# Recognizing a charged surface on a DUF3303 protein

A surface crowded with acids and bases poses an awkward problem for an antibody. Charged groups are already well solvated, so burying them pays only if they find good partners, and a side chain attracted to one may be repelled by its neighbor. The target here, a DUF3303 domain-containing protein from Saprospirales, presented such a surface to an antibody Fv.

Target sequence: MPTYLIIEHFRAGKVRELYRRFDERGRMLPPGLHYLDSWINESVTTCYQLMESDSREALEEWMDHWKDLVDFEVVPVISSARAREKALGGAAKK

Starting Fv: VH: EVKLDETGGGLVQPGRPMKLSCVASGFNSSKAWMNWVRQSPEKGLEWVAQILTKPGKYETYYSDSVKGRFTISRDDSKSSVYLQMNNLRAEDMGIYYCTSEQIRRNYWGQGTLVTVSA VL: DVVMTQTPLSLPVSLGDQASISCRSSQSVTTNNGFSYLHWYLQKPGQSPKLLIYKGSNLFSGVPDRFSGSGSGTDFTLKISRVEAEDLGVYFCSQDLDRPYTFGGGTKLEIK

Computed backbone of the complex, before any changes:
């Protein structure tokens, strides 16, 4: 299942509204999109959120619920272990 | 193929009501924010109303020019969006388009003509 | 409300010419993070508007690459590298950063 790092840039002046919406509606995850974890910078301007989905469409459906409050960057990612395997071409020690 | 099909336009006298309908096909409209946009020679393109999805609690928004007179609604089981227009005025005349709003997808119907005349 | 001003109002061209259309907004439609909520539509005679370019510079599916969008903040430009007959019609810019969503007054691309 593909993994994405979602970088959520909160629009200026929208952080309070974002957390009110979250408290009221939750994450609004569609079927097939899985939240793994998230971290927010200390100044509360950016969220780094790890998600899994077989469907880019499910990810975009979720982003639609927040598109008035957040600018998104979507970064496909792999694990460090997988990255090592690719970089070493299968010659890597186990 | 994606289609938004507006109906319900026609000739109406000032002060009278009219209801527009929009039926979506070829995509799941229940996942899209839906809008009405109207077009007239005098004012050009003018956003009228918006309704959010079920996760957005079907919240509605209106332009100041129609607030209190128009009501947008949706029935996701019928893939339909409606615009109830009360107390119509001459300035409401134009072609009314139903539009779908998603982060990478934006579709417009062919429009339905509303003519307001005595 | 964000006022969208297009220039020119009418743009007469010969087929094969380059065309350039400007859209100016009364306040920035680009967020503090560099994302632009400015879109371009073409309305051909007797048709509804069709999306050409979204978020300033992204070509919508099926749009020929002779179309390009550029700009940020309050100034945006649509360019057509070689005008074809199917490109004739009225071009609109729009913003959906803030409600009410607003549109430019249109630019009519027509044959000289």
């Amino acid at each position: 299942m593909p993994t994405y790092l979602i970088i959520e840039h909160f629009r200026a002046g929208k952080v309070r509204e974002l957390y009110r919406r979250f408290d009221e509606r939750g994450r609004m995850l569609p079927p097939g999109l899985h939240y793994l974890d998230s971290w927010i910078n200390e100044s509360v301007t950016t969220c780094y959120q790890l998600m899994e989905s077989d469907s880019r469409e499910a990810l975009e459906e979720w982003m639609d619920h927040w598109k008035d409050l957040v600018d998104f960057e979507v970064v496909p990612v792999i694990s460090s272990a997988r990255a090592r395997e690719k970089a070493l071409g299968g010659a890597a020690k186990k | 193929e994606v289609k938004l099909d507006e109906t319900g336009g026609g000739l109406v006298q000032p002060g009278r009501p009219m209801k527009l309908s929009c039926v979506a096909s070829g995509f799941n409209s229940s996942k899209a924010w839906m809008n009405w946009v109207r077009q007239s020679p005098e004012k050009g393109l003018e956003w009228v109303a918006q309704i959010l999805t079920k996760p957005g609690k079907y919240e509605t928004y209106y332009s100041d020019s129609v607030k209190g007179r128009f009501t947008i609604s949706r029935d996701d089981s019928k893939s339909s969006v409606y615009l109830q227009m009360n107390n119509l005025r001459a300035e409401d005349m134009g072609i009314y388009y139903c539009t779908s709003e998603q982060i990478r997808r934006n579709y417009w119907g062919q429009g339905t003509l509303v003519t307001v005349s005595a | 409300d964000v006022v969208m001003t297009q220039t020119p109002l009418s743009l007469p061209v010969s087929l094969g010419d380059q065309a350039s259309i400007s859209c100016r907004s009364s306040q920035s439609v680009t967020t503090n993070n560099g994302f632009s909520y400015l879109h371009w539509y073409l309305q051909k005679p007797g048709q509804s508007p069709k999306l050409l370019i979204y978020k300033g510079s992204n070509l919508f599916s099926g749009v020929p690459d002779r179309f390009s969008g550029s700009g940020s903040g309050t100034d945006f430009t649509l360019k057509i590298s070689r005008v074809e007959a199917e490109d004739l019609g009225v071009y609109f810019c729009s913003q959906d950063l803030d409600r009410p969503y607003t549109f430019g007054g249109g630019t009519k691309l027509e044959i000289k």

All structures were generated by a model, and binding effects were predicted from them rather than measured. Numbering runs sequentially along each chain. Each design was compared with the parent sequence, meaning the best one so far.

At the outset, the heavy-chain loops mainly faced the target stretch from E60 to D68, while light-chain CDR-L1 gathered around target R11 and D71.

## 1. Heavy-chain I103Q and light-chain N33D

In the I103Q/N33D variant, the predicted interaction was greatly weakened. Heavy-chain I103 had rested against target M63 and D64, and light-chain N33 had hydrogen-bonded to target D71. The variant could not be placed reliably. Either a polar amide at a hydrophobic contact or a new carboxylate beside D71 could have been responsible.

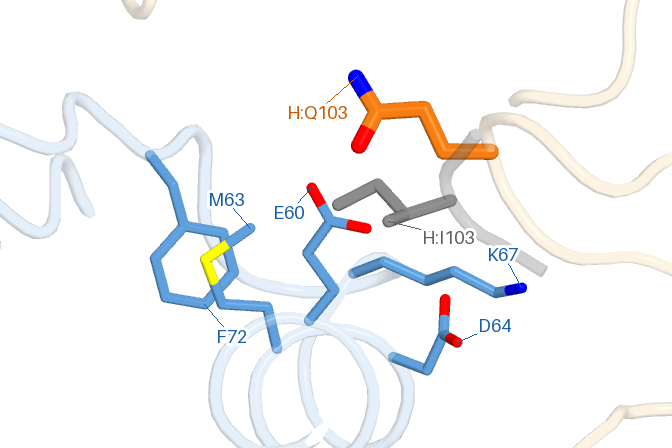
Heavy-chain I103Q is laid onto the parent pose near target M63, D64 and F72, with the old side chain gray, the new one orange and target residues blue. Here and below, any dashes link polar atoms that lie close in one sampled model; the text counts only contacts that most of the models share.

## 2. Light-chain N33E and F35Y

When N33E and F35Y were introduced, the computed verdict was severe impairment. Light-chain N33 had met target H9 and D71, and F35 had lain against target D71 and F72. No dependable geometry emerged. An acid near D71 was again suspect, although the added hydroxyl could not be excluded.

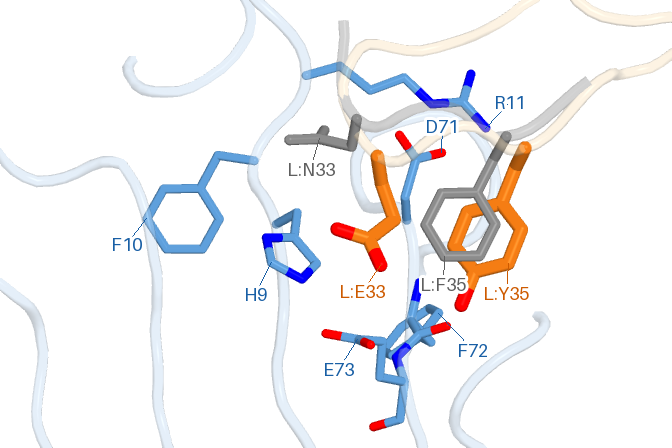
Light-chain N33E and F35Y are laid onto the parent pose beside target H9, D71 and F72.

## 3. Heavy-chain E101I

The E101I variant was predicted to bind about as strongly as the parent sequence. The glutamate had packed against target K67 and formed a backbone hydrogen bond to it, whereas isoleucine only grazed it. Heavy-chain Q102 gained a hydrogen bond to target D64 as heavy-chain I103 lost one, suggesting compensation within the loop. The change was not kept.

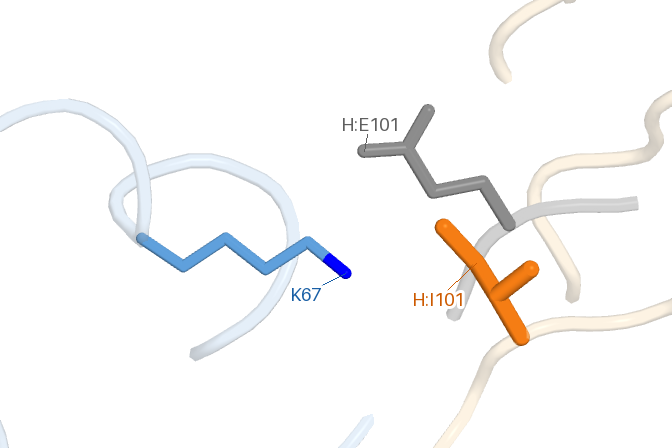
Heavy-chain E101I is shown beside target K67.

## 4. Heavy-chain R105H and light-chain T31K

The prediction classed R105H with T31K as affinity-reducing. Heavy-chain R105 had scarcely reached target E57, but light-chain T31 had fitted against target R11 and hydrogen-bonded to D71. The new arrangement was uncertain. Lysine may have been too long or too positive beside R11, but its effect was not isolated.

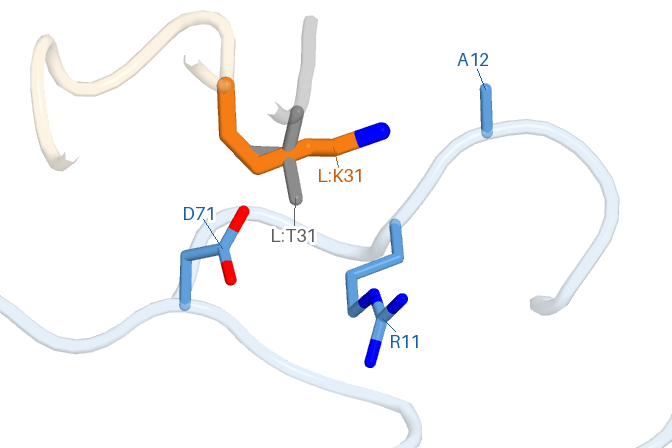
Light-chain T31K is shown with target R11, A12 and D71.

## 5. Heavy-chain T53G

With T53G, predicted binding went down. The threonine had only brushed target H65, and the variant had no trustworthy pose, so contacts did not explain the loss. Glycine may have loosened CDR-H2.

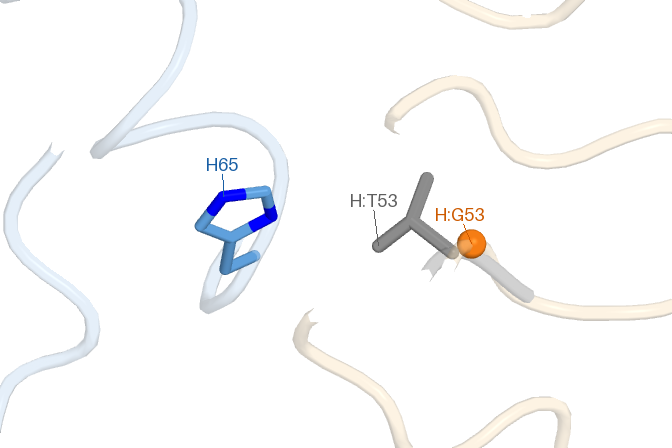
Heavy-chain T53G is shown near target H65.

## 6. Heavy-chain T53V and K57H

In the T53V/K57H variant, the modelled interaction was preserved. Valine, branched like threonine, kept the marginal contact with target H65, while histidine gave up the lysine's packing against target R25. Taken with the glycine result, this suggested that shape mattered more than the hydroxyl at heavy-chain position 53. The starting Fv remained the parent sequence.

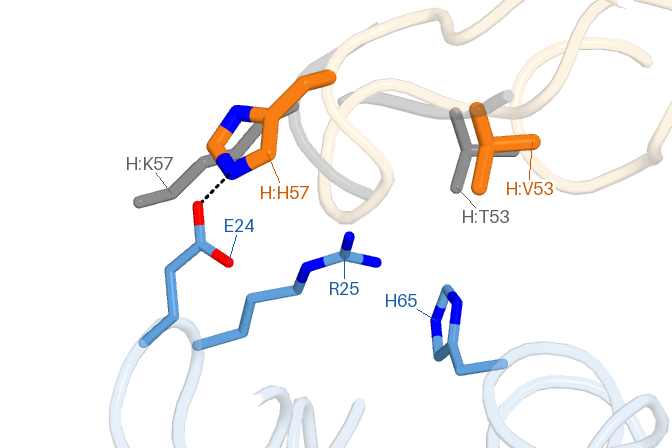
Heavy-chain T53V and K57H are shown with target E24, R25 and H65.

## 7. Heavy-chain Q102R and R104Y

When Q102R and R104Y were introduced, the verdict for predicted binding was improvement. Heavy-chain Q102 had simply leaned on target D64, and arginine added salt bridges to target E57 and D64. Heavy-chain R104 had paired with target E60 but sat near the like charge of target R56. Tyrosine removed that conflict and lay against target E60 and M63.

Nearby, heavy-chain I103 reached target F72, and heavy-chain R105 paired with target E60. The loop's charges seemed better distributed over the acidic helix, and both changes entered the parent sequence.

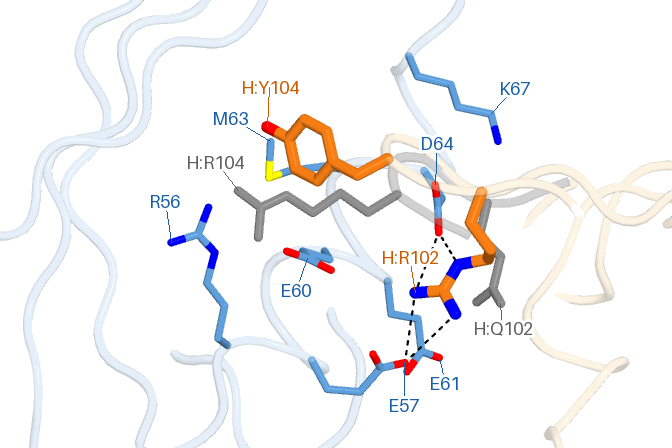
Heavy-chain Q102R and R104Y are shown with target R56, E57, E60, M63 and D64.

## 8. Heavy-chain R102N and light-chain F35T

The R102N/F35T variant was expected to bind far less strongly. Heavy-chain R102 had engaged target E57 and D64, and light-chain F35 had covered target D71 and F72. Neither shorter replacement held a lasting contact. The antibody shifted, also parting heavy-chain K31 from target E61 and heavy-chain W33 from target K67.

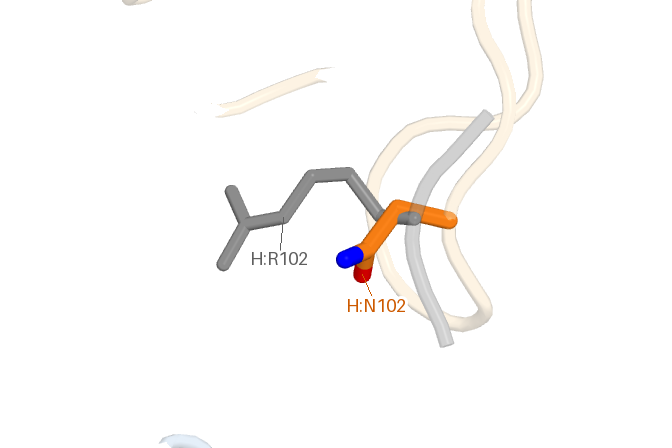
Heavy-chain R102N is shown with the old binder laid onto the new pose and no target residue close enough to draw.

## 9. Heavy-chain R102Y

The prediction classed R102Y as affinity-neutral. Tyrosine forfeited the salt bridges to target E57 and D64 but still packed against D64. A large side chain therefore seemed sufficient here, even without a charge. Arginine was retained.

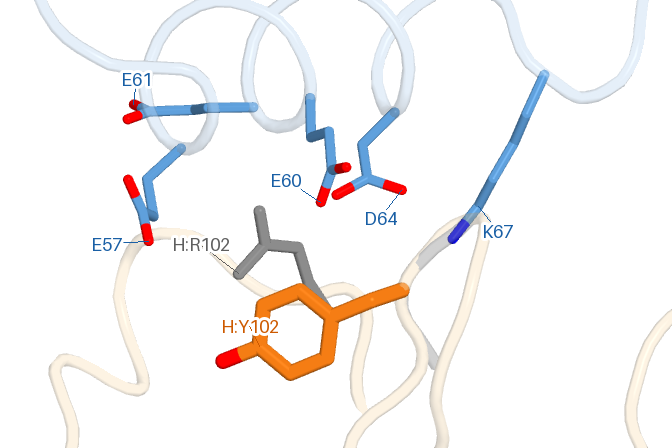
Heavy-chain R102Y is shown with target E57, E60 and D64.

## 10. Light-chain N33H

With N33H, computed binding stayed put. Histidine remained against target H9 but lost the asparagine's packing and hydrogen bond to target D71. That bond appeared dispensable, making repulsion a more plausible liability of the earlier acidic replacements. Asparagine stayed.

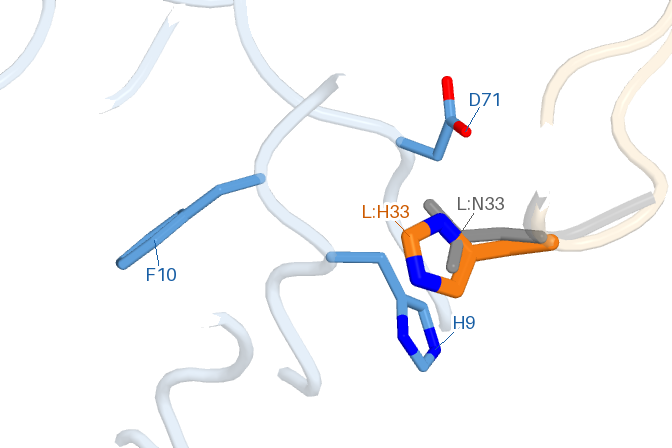
Light-chain N33H is shown with target H9, F10 and D71.

## 11. Heavy-chain L52K and light-chain L97P

In the L52K/L97P variant, the predicted interaction was essentially unchanged. Heavy-chain L52 had hardly met target R25, and lysine brought a like charge near target R21. The light-chain proline kept leucine's contact with target R11 and added target D68, while light-chain N33 lost its packing against target D71. Gains and losses may have cancelled, and neither change was kept.

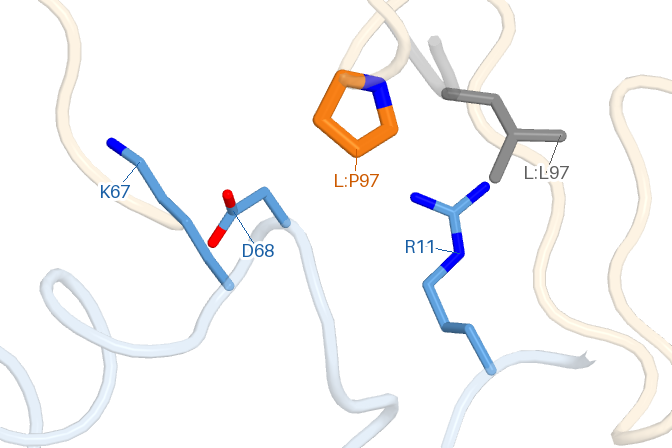
Light-chain L97P is shown with target R11, K67 and D68.

## 12. Light-chain L97F

When L97F was introduced, the computed verdict was no appreciable change. Phenylalanine kept leucine's packing against target R11 and added a backbone hydrogen bond, but light-chain Y37 lost its hold on the same arginine. The apparently even trade was not carried forward.

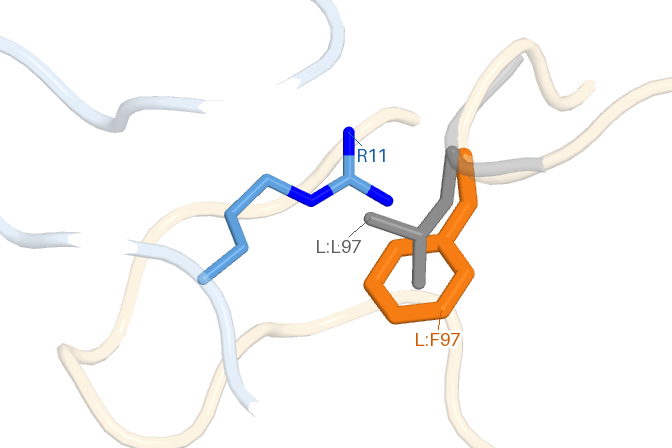
Light-chain L97F is shown beside target R11.

## 13. Heavy-chain Y104L and light-chain Y37F

The Y104L/Y37F variant was predicted to bind much less strongly. Heavy-chain Y104 had covered target E60 and M63, while light-chain Y37 had hydrogen-bonded to target R11 and D71. Without a credible pose or separate variants, losing the ring of the first could not be distinguished from losing the hydroxyl of the second.

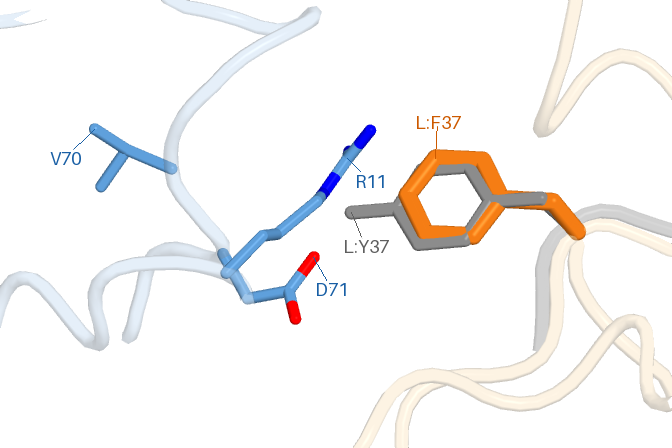
Light-chain Y37F is shown with target R11, V70 and D71.

## 14. Heavy-chain K57S and light-chain Y37R

The prediction classed K57S with Y37R as affinity-enhancing. The heavy-chain serine surrendered lysine's bonds to target E24 and most of its contact with target R25. In the light chain, tyrosine's hydrogen bonds to target R11 and D71 gave way to a salt bridge with D71 and hydrogen bonds to the target backbone at K67 and V70.

The new arginine lay near the positive target R11, but light-chain D98 now paired with R11, perhaps easing the repulsion. Neither change was tested alone, and both joined the parent sequence.

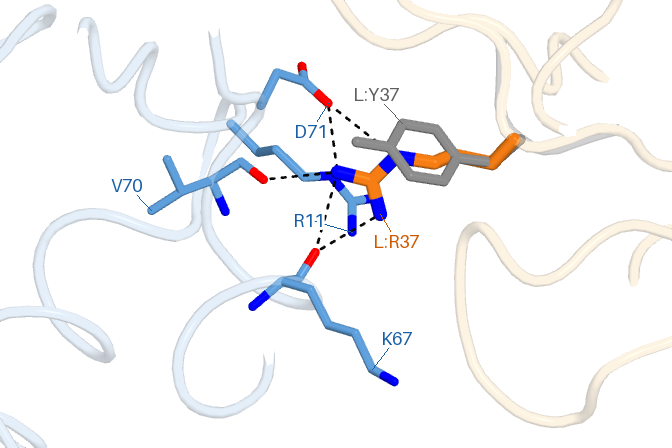
Light-chain Y37R is shown with target R11, K67, V70 and D71.

## 15. Heavy-chain G56L

With G56L, predicted binding went up. Glycine had only skimmed target R25, whereas leucine settled against target R21 and M28. Methionine and the aliphatic stem of arginine both offer nonpolar surface, which probably suited it. Heavy-chain P55, through its backbone, and S57 also gained hydrogen bonds to target R25. The change was kept.

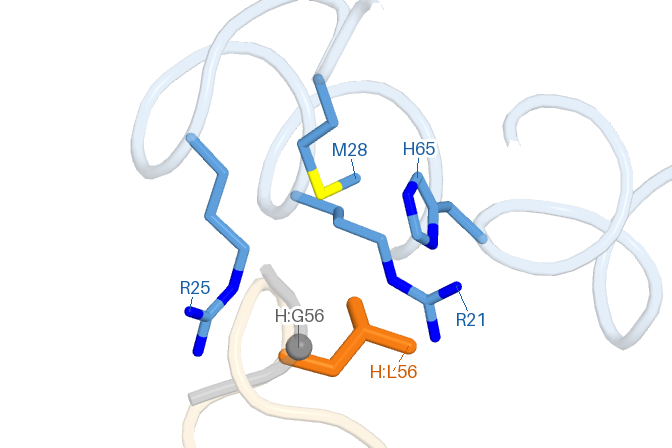
Heavy-chain G56L is shown with target R21, R25, M28 and H65.

## What the site favored

The best design combined heavy-chain G56L, K57S, Q102R and R104Y with light-chain Y37R. It was predicted to bind far better than the starting Fv, through a confidently modelled interface.

Final Fv: VH: EVKLDETGGGLVQPGRPMKLSCVASGFNSSKAWMNWVRQSPEKGLEWVAQILTKPLSYETYYSDSVKGRFTISRDDSKSSVYLQMNNLRAEDMGIYYCTSERIYRNYWGQGTLVTVSA VL: DVVMTQTPLSLPVSLGDQASISCRSSQSVTTNNGFSRLHWYLQKPGQSPKLLIYKGSNLFSGVPDRFSGSGSGTDFTLKISRVEAEDLGVYFCSQDLDRPYTFGGGTKLEIK

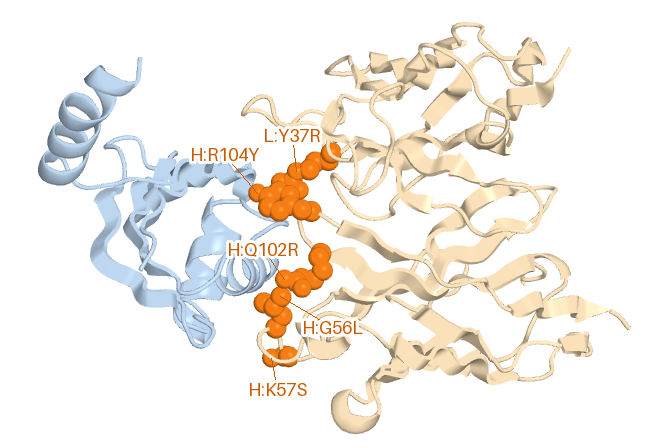
The final complex shows the target in pale blue and the antibody in pale orange, with changed side chains as orange spheres.

Along the target's acidic helix, the predictions favored a hydrophobic heavy-chain I103, flanked by arginine or tyrosine at 102 and tyrosine at 104. They also favored leucine at heavy-chain position 56, against target R21 and M28. Around target R11 and D71, the preferred light chain had a small polar residue at 31, asparagine or histidine at 33, phenylalanine at 35 and a hydrogen-bond donor, arginine in the best design, at 37.

The predictions disfavored glycine at heavy-chain position 53. On the less certain evidence of paired changes, they also argued against acids at light-chain 33, lysine at light-chain 31, a polar heavy-chain 103, and trimming the aromatic side chains that met the target.